The starting design is a nanobody against an anti-sigma factor antagonist from *Amycolatopsis*.

Target: MKISRQPHPALRLRTAWPAPHAVLITARGDLDTATAADLATLLSDRLWAAPERLVVDLSEVDFLGVAGVRVLLHAALQAEQKGTALLVVTGRSPFVRRALRVTGADQRVTVADRRPEPATA

Starting nanobody: EVQLVESGGGVVQPGGSLRLSCAASGFTFSSYAMSWVRQAPGKGPEWVSSINPDGSFTLYADSVKGRFTISRDNSKNTLYLQMNSLRPEDTALYYCARDRKIGKYISSDGNYAHSSQGTLVTVSS

All structures and outcomes here come from computation, not measurement. Numbering is sequential along each chain, without an antibody scheme.

Binder F57 lies against target R53, A85, L86, L87 and P116, a largely nonpolar, mostly strand surface. Binder W47, L59, Y60 and K65 meet the target loop spanning A112 to E117, while binder K104 and I106 form backbone hydrogen bonds with target V111. Each variant carries substitutions in the nanobody and is compared with the template, the best design so far.

## Variant 1: S56A

S56 grazes target R53 and A85. Replacing it with alanine is predicted to be neutral, and the template stays. A56 makes the same marginal contacts, suggesting that the hydroxyl contributes little.

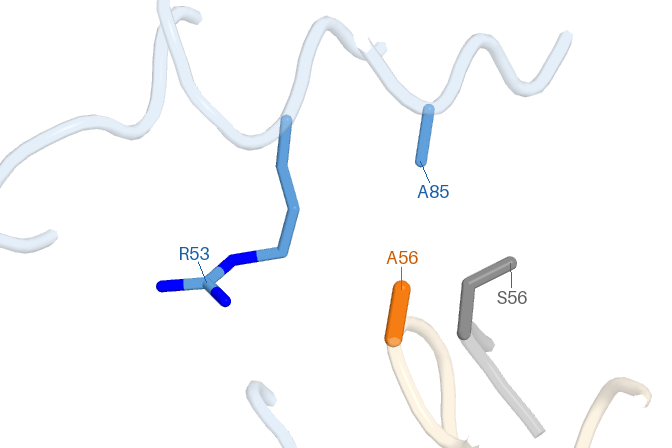
S56A beside target R53 and A85, with the old side chain gray, the new one orange and target residues blue. Dashes in these pictures mark polar contacts in a single prediction; the text follows the consensus of the predictions, so the two can differ.

## Variant 2: S56V and L59R

S56 borders target R53 and A85, while L59 rests on target A112, R114 and P116. This pair is predicted to bind far worse. No reliable pose emerges. Arginine may be repelled by target R114, although neither substitution is tested alone.

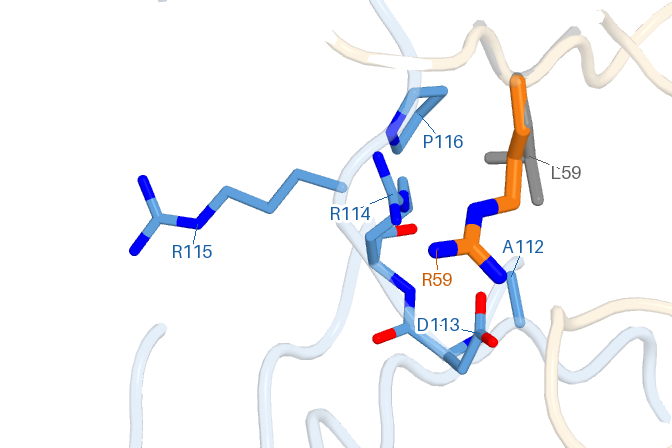
L59R overlaid on the template pose, with target A112 through P116.

## Variant 3: K101R and Y105F

K101 has no persistent contact; Y105 hydrogen-bonds to target R97 and touches target V111. The combination is computed to be unfavorable. Its placement is uncertain. Losing the tyrosine hydroxyl could be responsible, but K101R may also contribute.

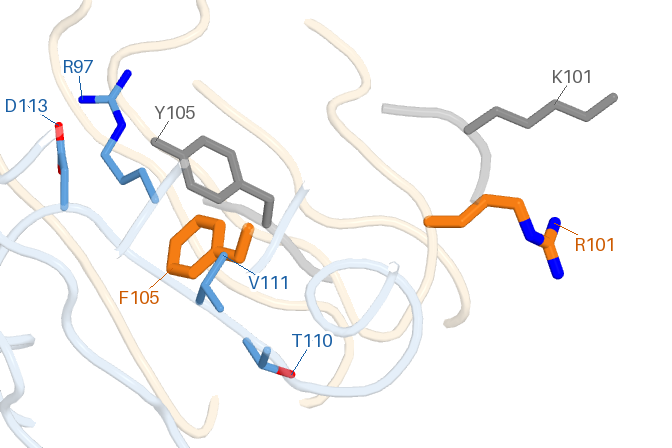
Y105F and K101R with target R97, T110, V111 and D113.

## Variant 4: S108Y and D109Y

S108 hydrogen-bonds to target D113 and R114, and D109 brushes target R97 and D113. Predicted binding is far worse with the tyrosines. The complex cannot be modelled confidently, perhaps because two large rings crowd a site suited to small polar groups.

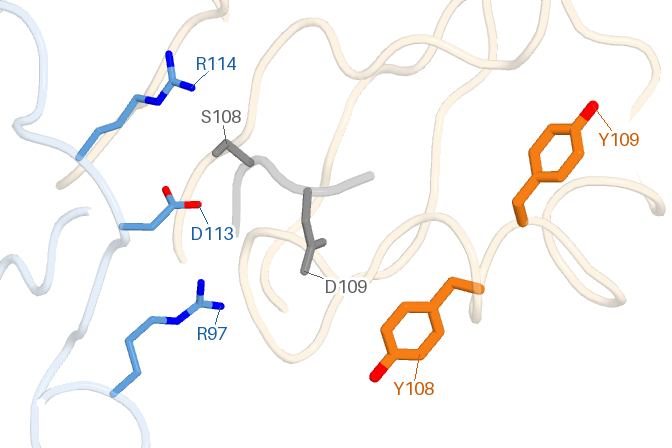
S108Y and D109Y overlaid on the template pose, with target R97, D113 and R114.

## Variant 5: G103Y and K104Y

G103 skims target D106. K104 hydrogen-bonds to the target backbone at D106, R108 and V111, lying along R108 to T110. These substitutions are predicted to be deleterious. No dependable pose results; added bulk or lost glycine flexibility may distort the binder loop.

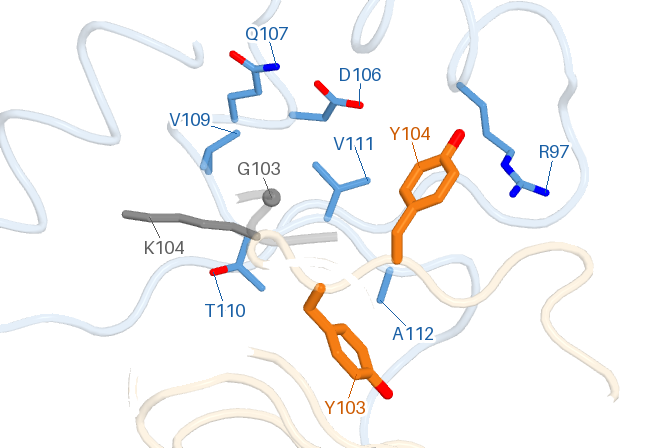
G103Y and K104Y overlaid on the template pose, near target D106, V109, T110 and V111.

## Variant 6: F57Q

F57 covers target R53, A85 to L87 and P116. Glutamine is computed to be strongly unfavorable. The nanobody has no well-defined placement, plausibly because a polar amide is a poor match for this nonpolar patch.

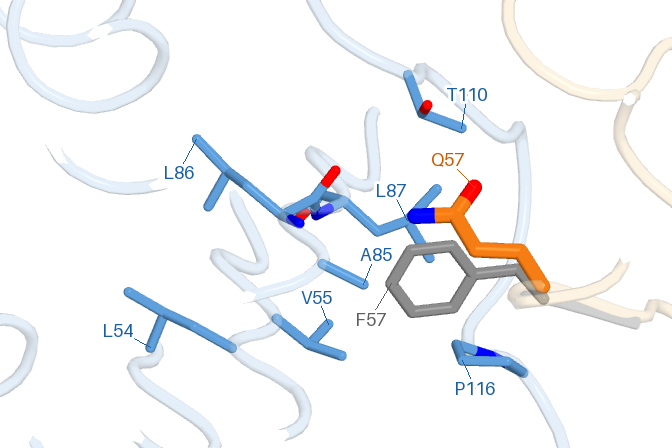
F57Q overlaid on the template pose, near target A85, L86, L87 and P116.

## Variant 7: F57G

Glycine removes the F57 side chain from that same patch. The variant is predicted to bind far worse, leaving the starting design as template. Again the pose is unresolved, and both replacements point to the ring as an anchor.

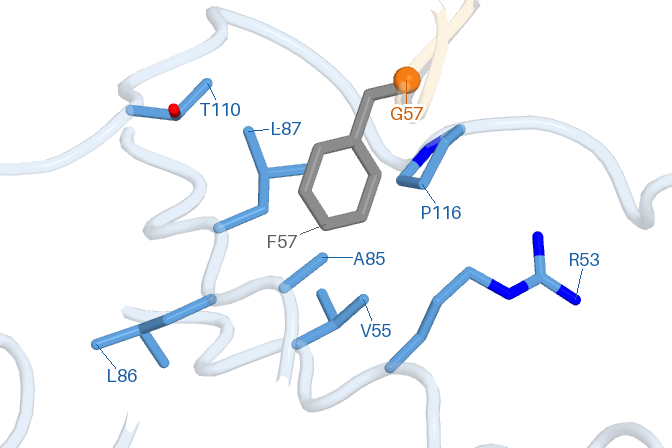
F57G overlaid on the template pose, near target R53, A85, L87 and P116.

## Variant 8: T58I

T58 lightly contacts target P116 and E117. Isoleucine is predicted to be beneficial and enters the template. I58 gains a backbone hydrogen bond with target E117, although some contacts with target T110, A112 and D113 lapse elsewhere. The side chain may act indirectly, by positioning the main chain.

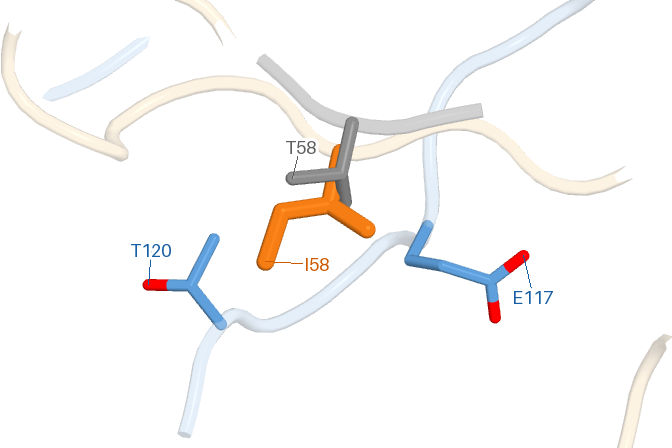
T58I with target E117 and T120.

## Variant 9: I102V

I102 just reaches target Q107. Shortening it to valine leaves predicted binding about the same, so isoleucine stays. V102 settles against target V109, a nonpolar contact that apparently brings no net gain.

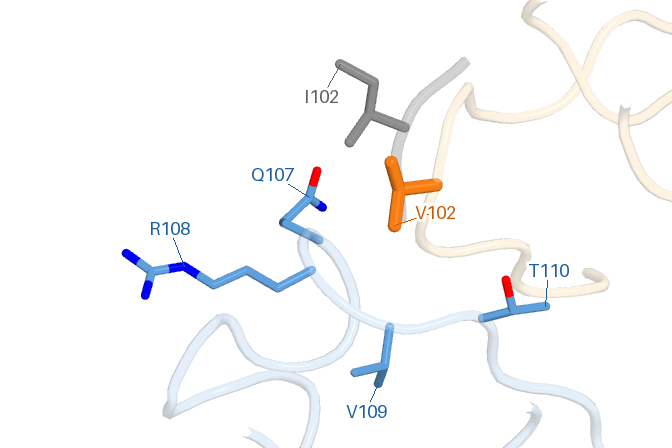
I102V with target Q107 through T110.

## Variant 10: I58V and R100T

I58 pairs with the backbone of target E117, while R100 grazes target D106 and Q107. The variant is predicted to bind worse and is dropped. V58 keeps the bond, but T100 lacks steady contact and binder K104 loses its backbone bond to target V111. That loss may explain the decline, though its source is not isolated.

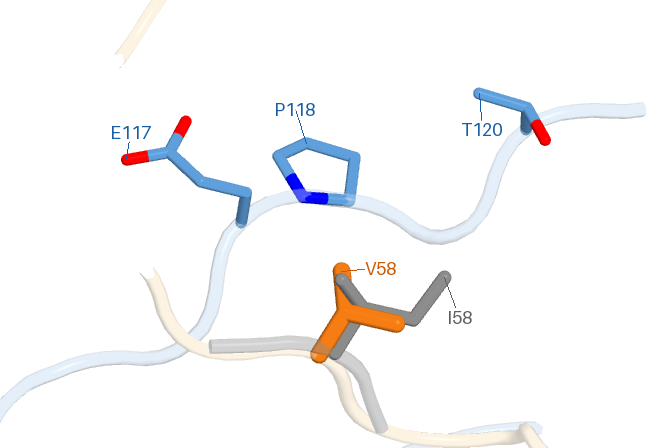
I58V with target E117, P118 and T120.

## Variant 11: S56Q and L59F

S56 skirts target R53, A85 and T120; L59 now rests on target R114 and P116. Together the substitutions are computed to be favorable, and both are carried forward. Q56 meets target A85, while F59 adds target L87, A112 and R115 to leucine's contacts. The broader ring probably fills this surface better.

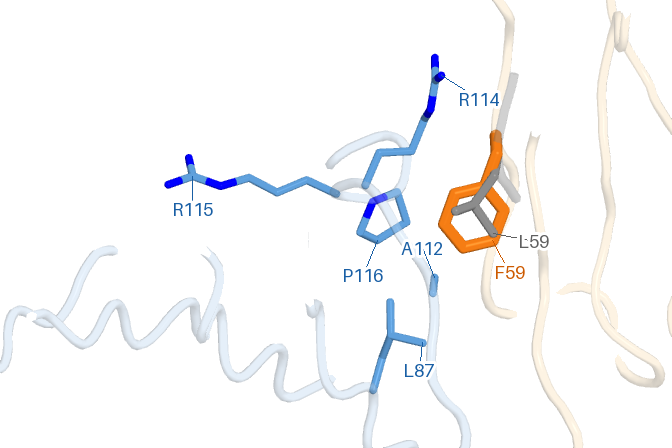
L59F with target L87, A112, R114, R115 and P116.

## Variant 12: Q56A

Q56 leans on target A85. Trimming it to alanine is predicted to be neutral, and glutamine is retained. A56 makes only glancing contacts, while binder I58 gains target T120. This tolerance suggests that F59 supplies most of the preceding improvement.

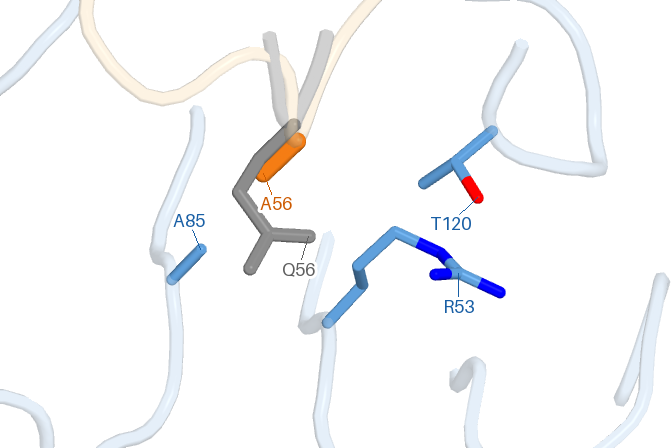
Q56A with target R53, A85 and T120.

## Variant 13: F57L and G103R

F57 occupies its patch around target L87, and G103 brushes target D106 and Q107. The pair is predicted to be deleterious and is not kept. L57 loses target R53 and L86, R103 scarcely engages, and binder Y105 and I106 lose contacts with target V111. Reduced coverage at 57 and a disturbed loop could both contribute.

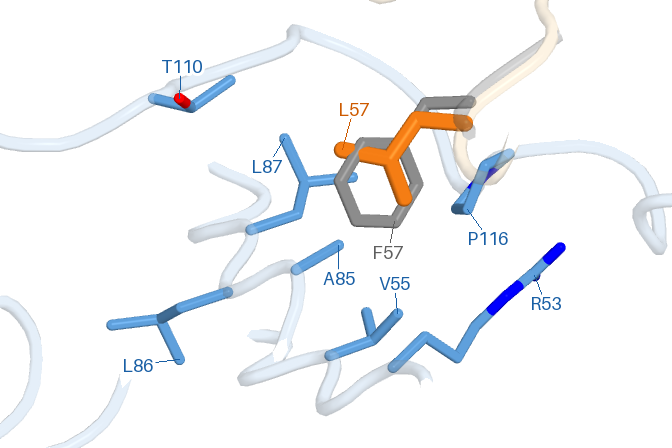
F57L near target R53, A85, L86, L87 and P116.

## Variant 14: N52L and K104N

N52 has no stable contact, while K104 shares a backbone hydrogen bond with target V111. This variant is predicted to bind better and becomes the template. The pose shifts: L52 meets target T110, and N104 makes a backbone hydrogen bond to target D113. Binder R100 and I102 now pair with the backbone of target V111, replacing binder K104 and I106. The gain may reflect this new register and cannot be assigned to either substitution alone.

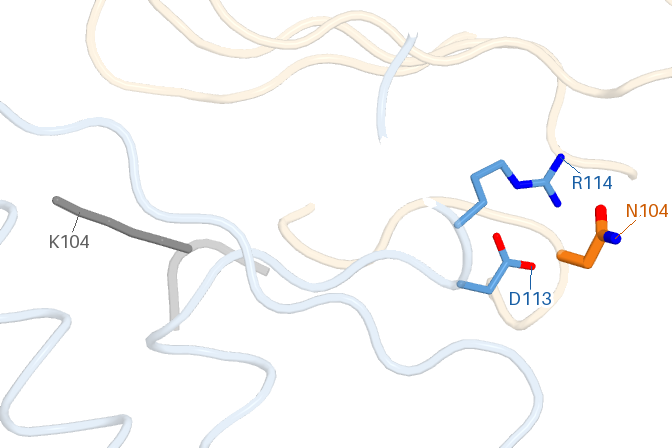
K104N with target D113 and R114, the previous binder overlaid on the new pose.

## Variant 15: I58K and I102F

I58 bonds to the backbone of target E117; I102 now bonds to that of target V111 and D113 and contacts A112 between them. The substitutions are computed to be strongly unfavorable and are discarded. In a shifted pose, K58 keeps its bond, but F102 disengages and binder K65 loses its salt bridge to target E117. The ring may be too bulky for close backbone pairing, though lysine could share responsibility.

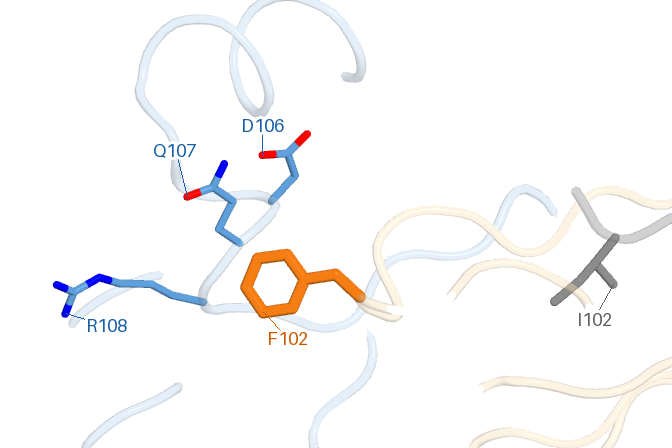
I102F with target D106, Q107 and R108, the previous binder overlaid on the new pose.

## Variant 16: G103D and Y105I

G103 grazes target D113, and Y105 lies against target R97 and V111. Binding is predicted to be far worse, so the template stands. The pose moves: D103 meets target Q107, binder R100 loses that residue, and I105 retains only target V111. Both glycine's flexibility and tyrosine's reach may matter.

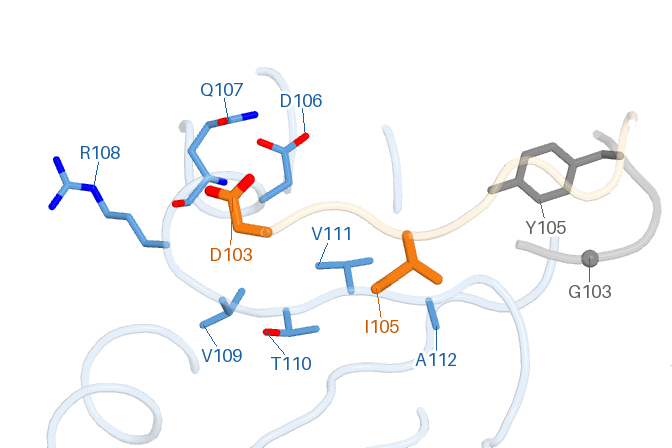
Y105I and G103D with target D106 through A112, the previous binder overlaid on the new pose.

## Final design

Variant 14 is the best overall, carrying N52L, S56Q, T58I, L59F and K104N. It is predicted to bind far better than the start, with a confidently modelled interface.

Final nanobody: EVQLVESGGGVVQPGGSLRLSCAASGFTFSSYAMSWVRQAPGKGPEWVSSILPDGQFIFYADSVKGRFTISRDNSKNTLYLQMNSLRPEDTALYYCARDRKIGNYISSDGNYAHSSQGTLVTVSS

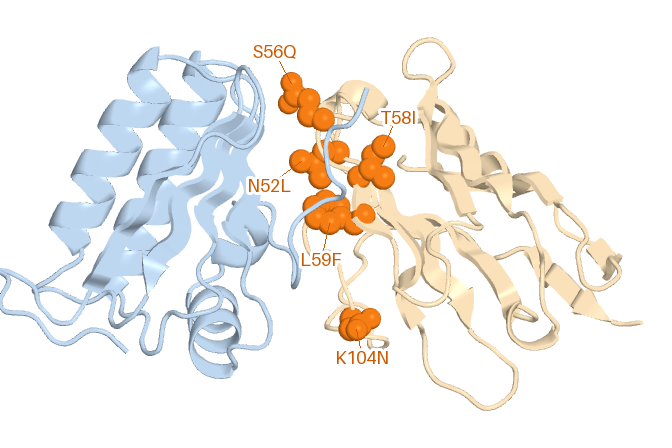
The final complex, with the target pale blue, the binder pale orange and side chains that differ from the start as orange spheres.

The predictions favor aromatic side chains at binder 57 and 59, covering the surface around target L87 and P116. Between them they favor isoleucine at 58, whose backbone bonds to target E117 near the salt bridge from binder K65. They also favor a binder loop that pairs its backbone with target V111 and D113, here through R100 and I102, with leucine at 52 and asparagine at 104 supported only as a pair. Binder position 56 tolerates serine, alanine or glutamine.

The predictions disfavor glutamine or glycine at binder 57. With less certainty, because the substitutions come in pairs, they also argue against positive charge at binder 58 or 59, bulky rings at 102, 108 or 109, and replacing R100, G103 or Y105.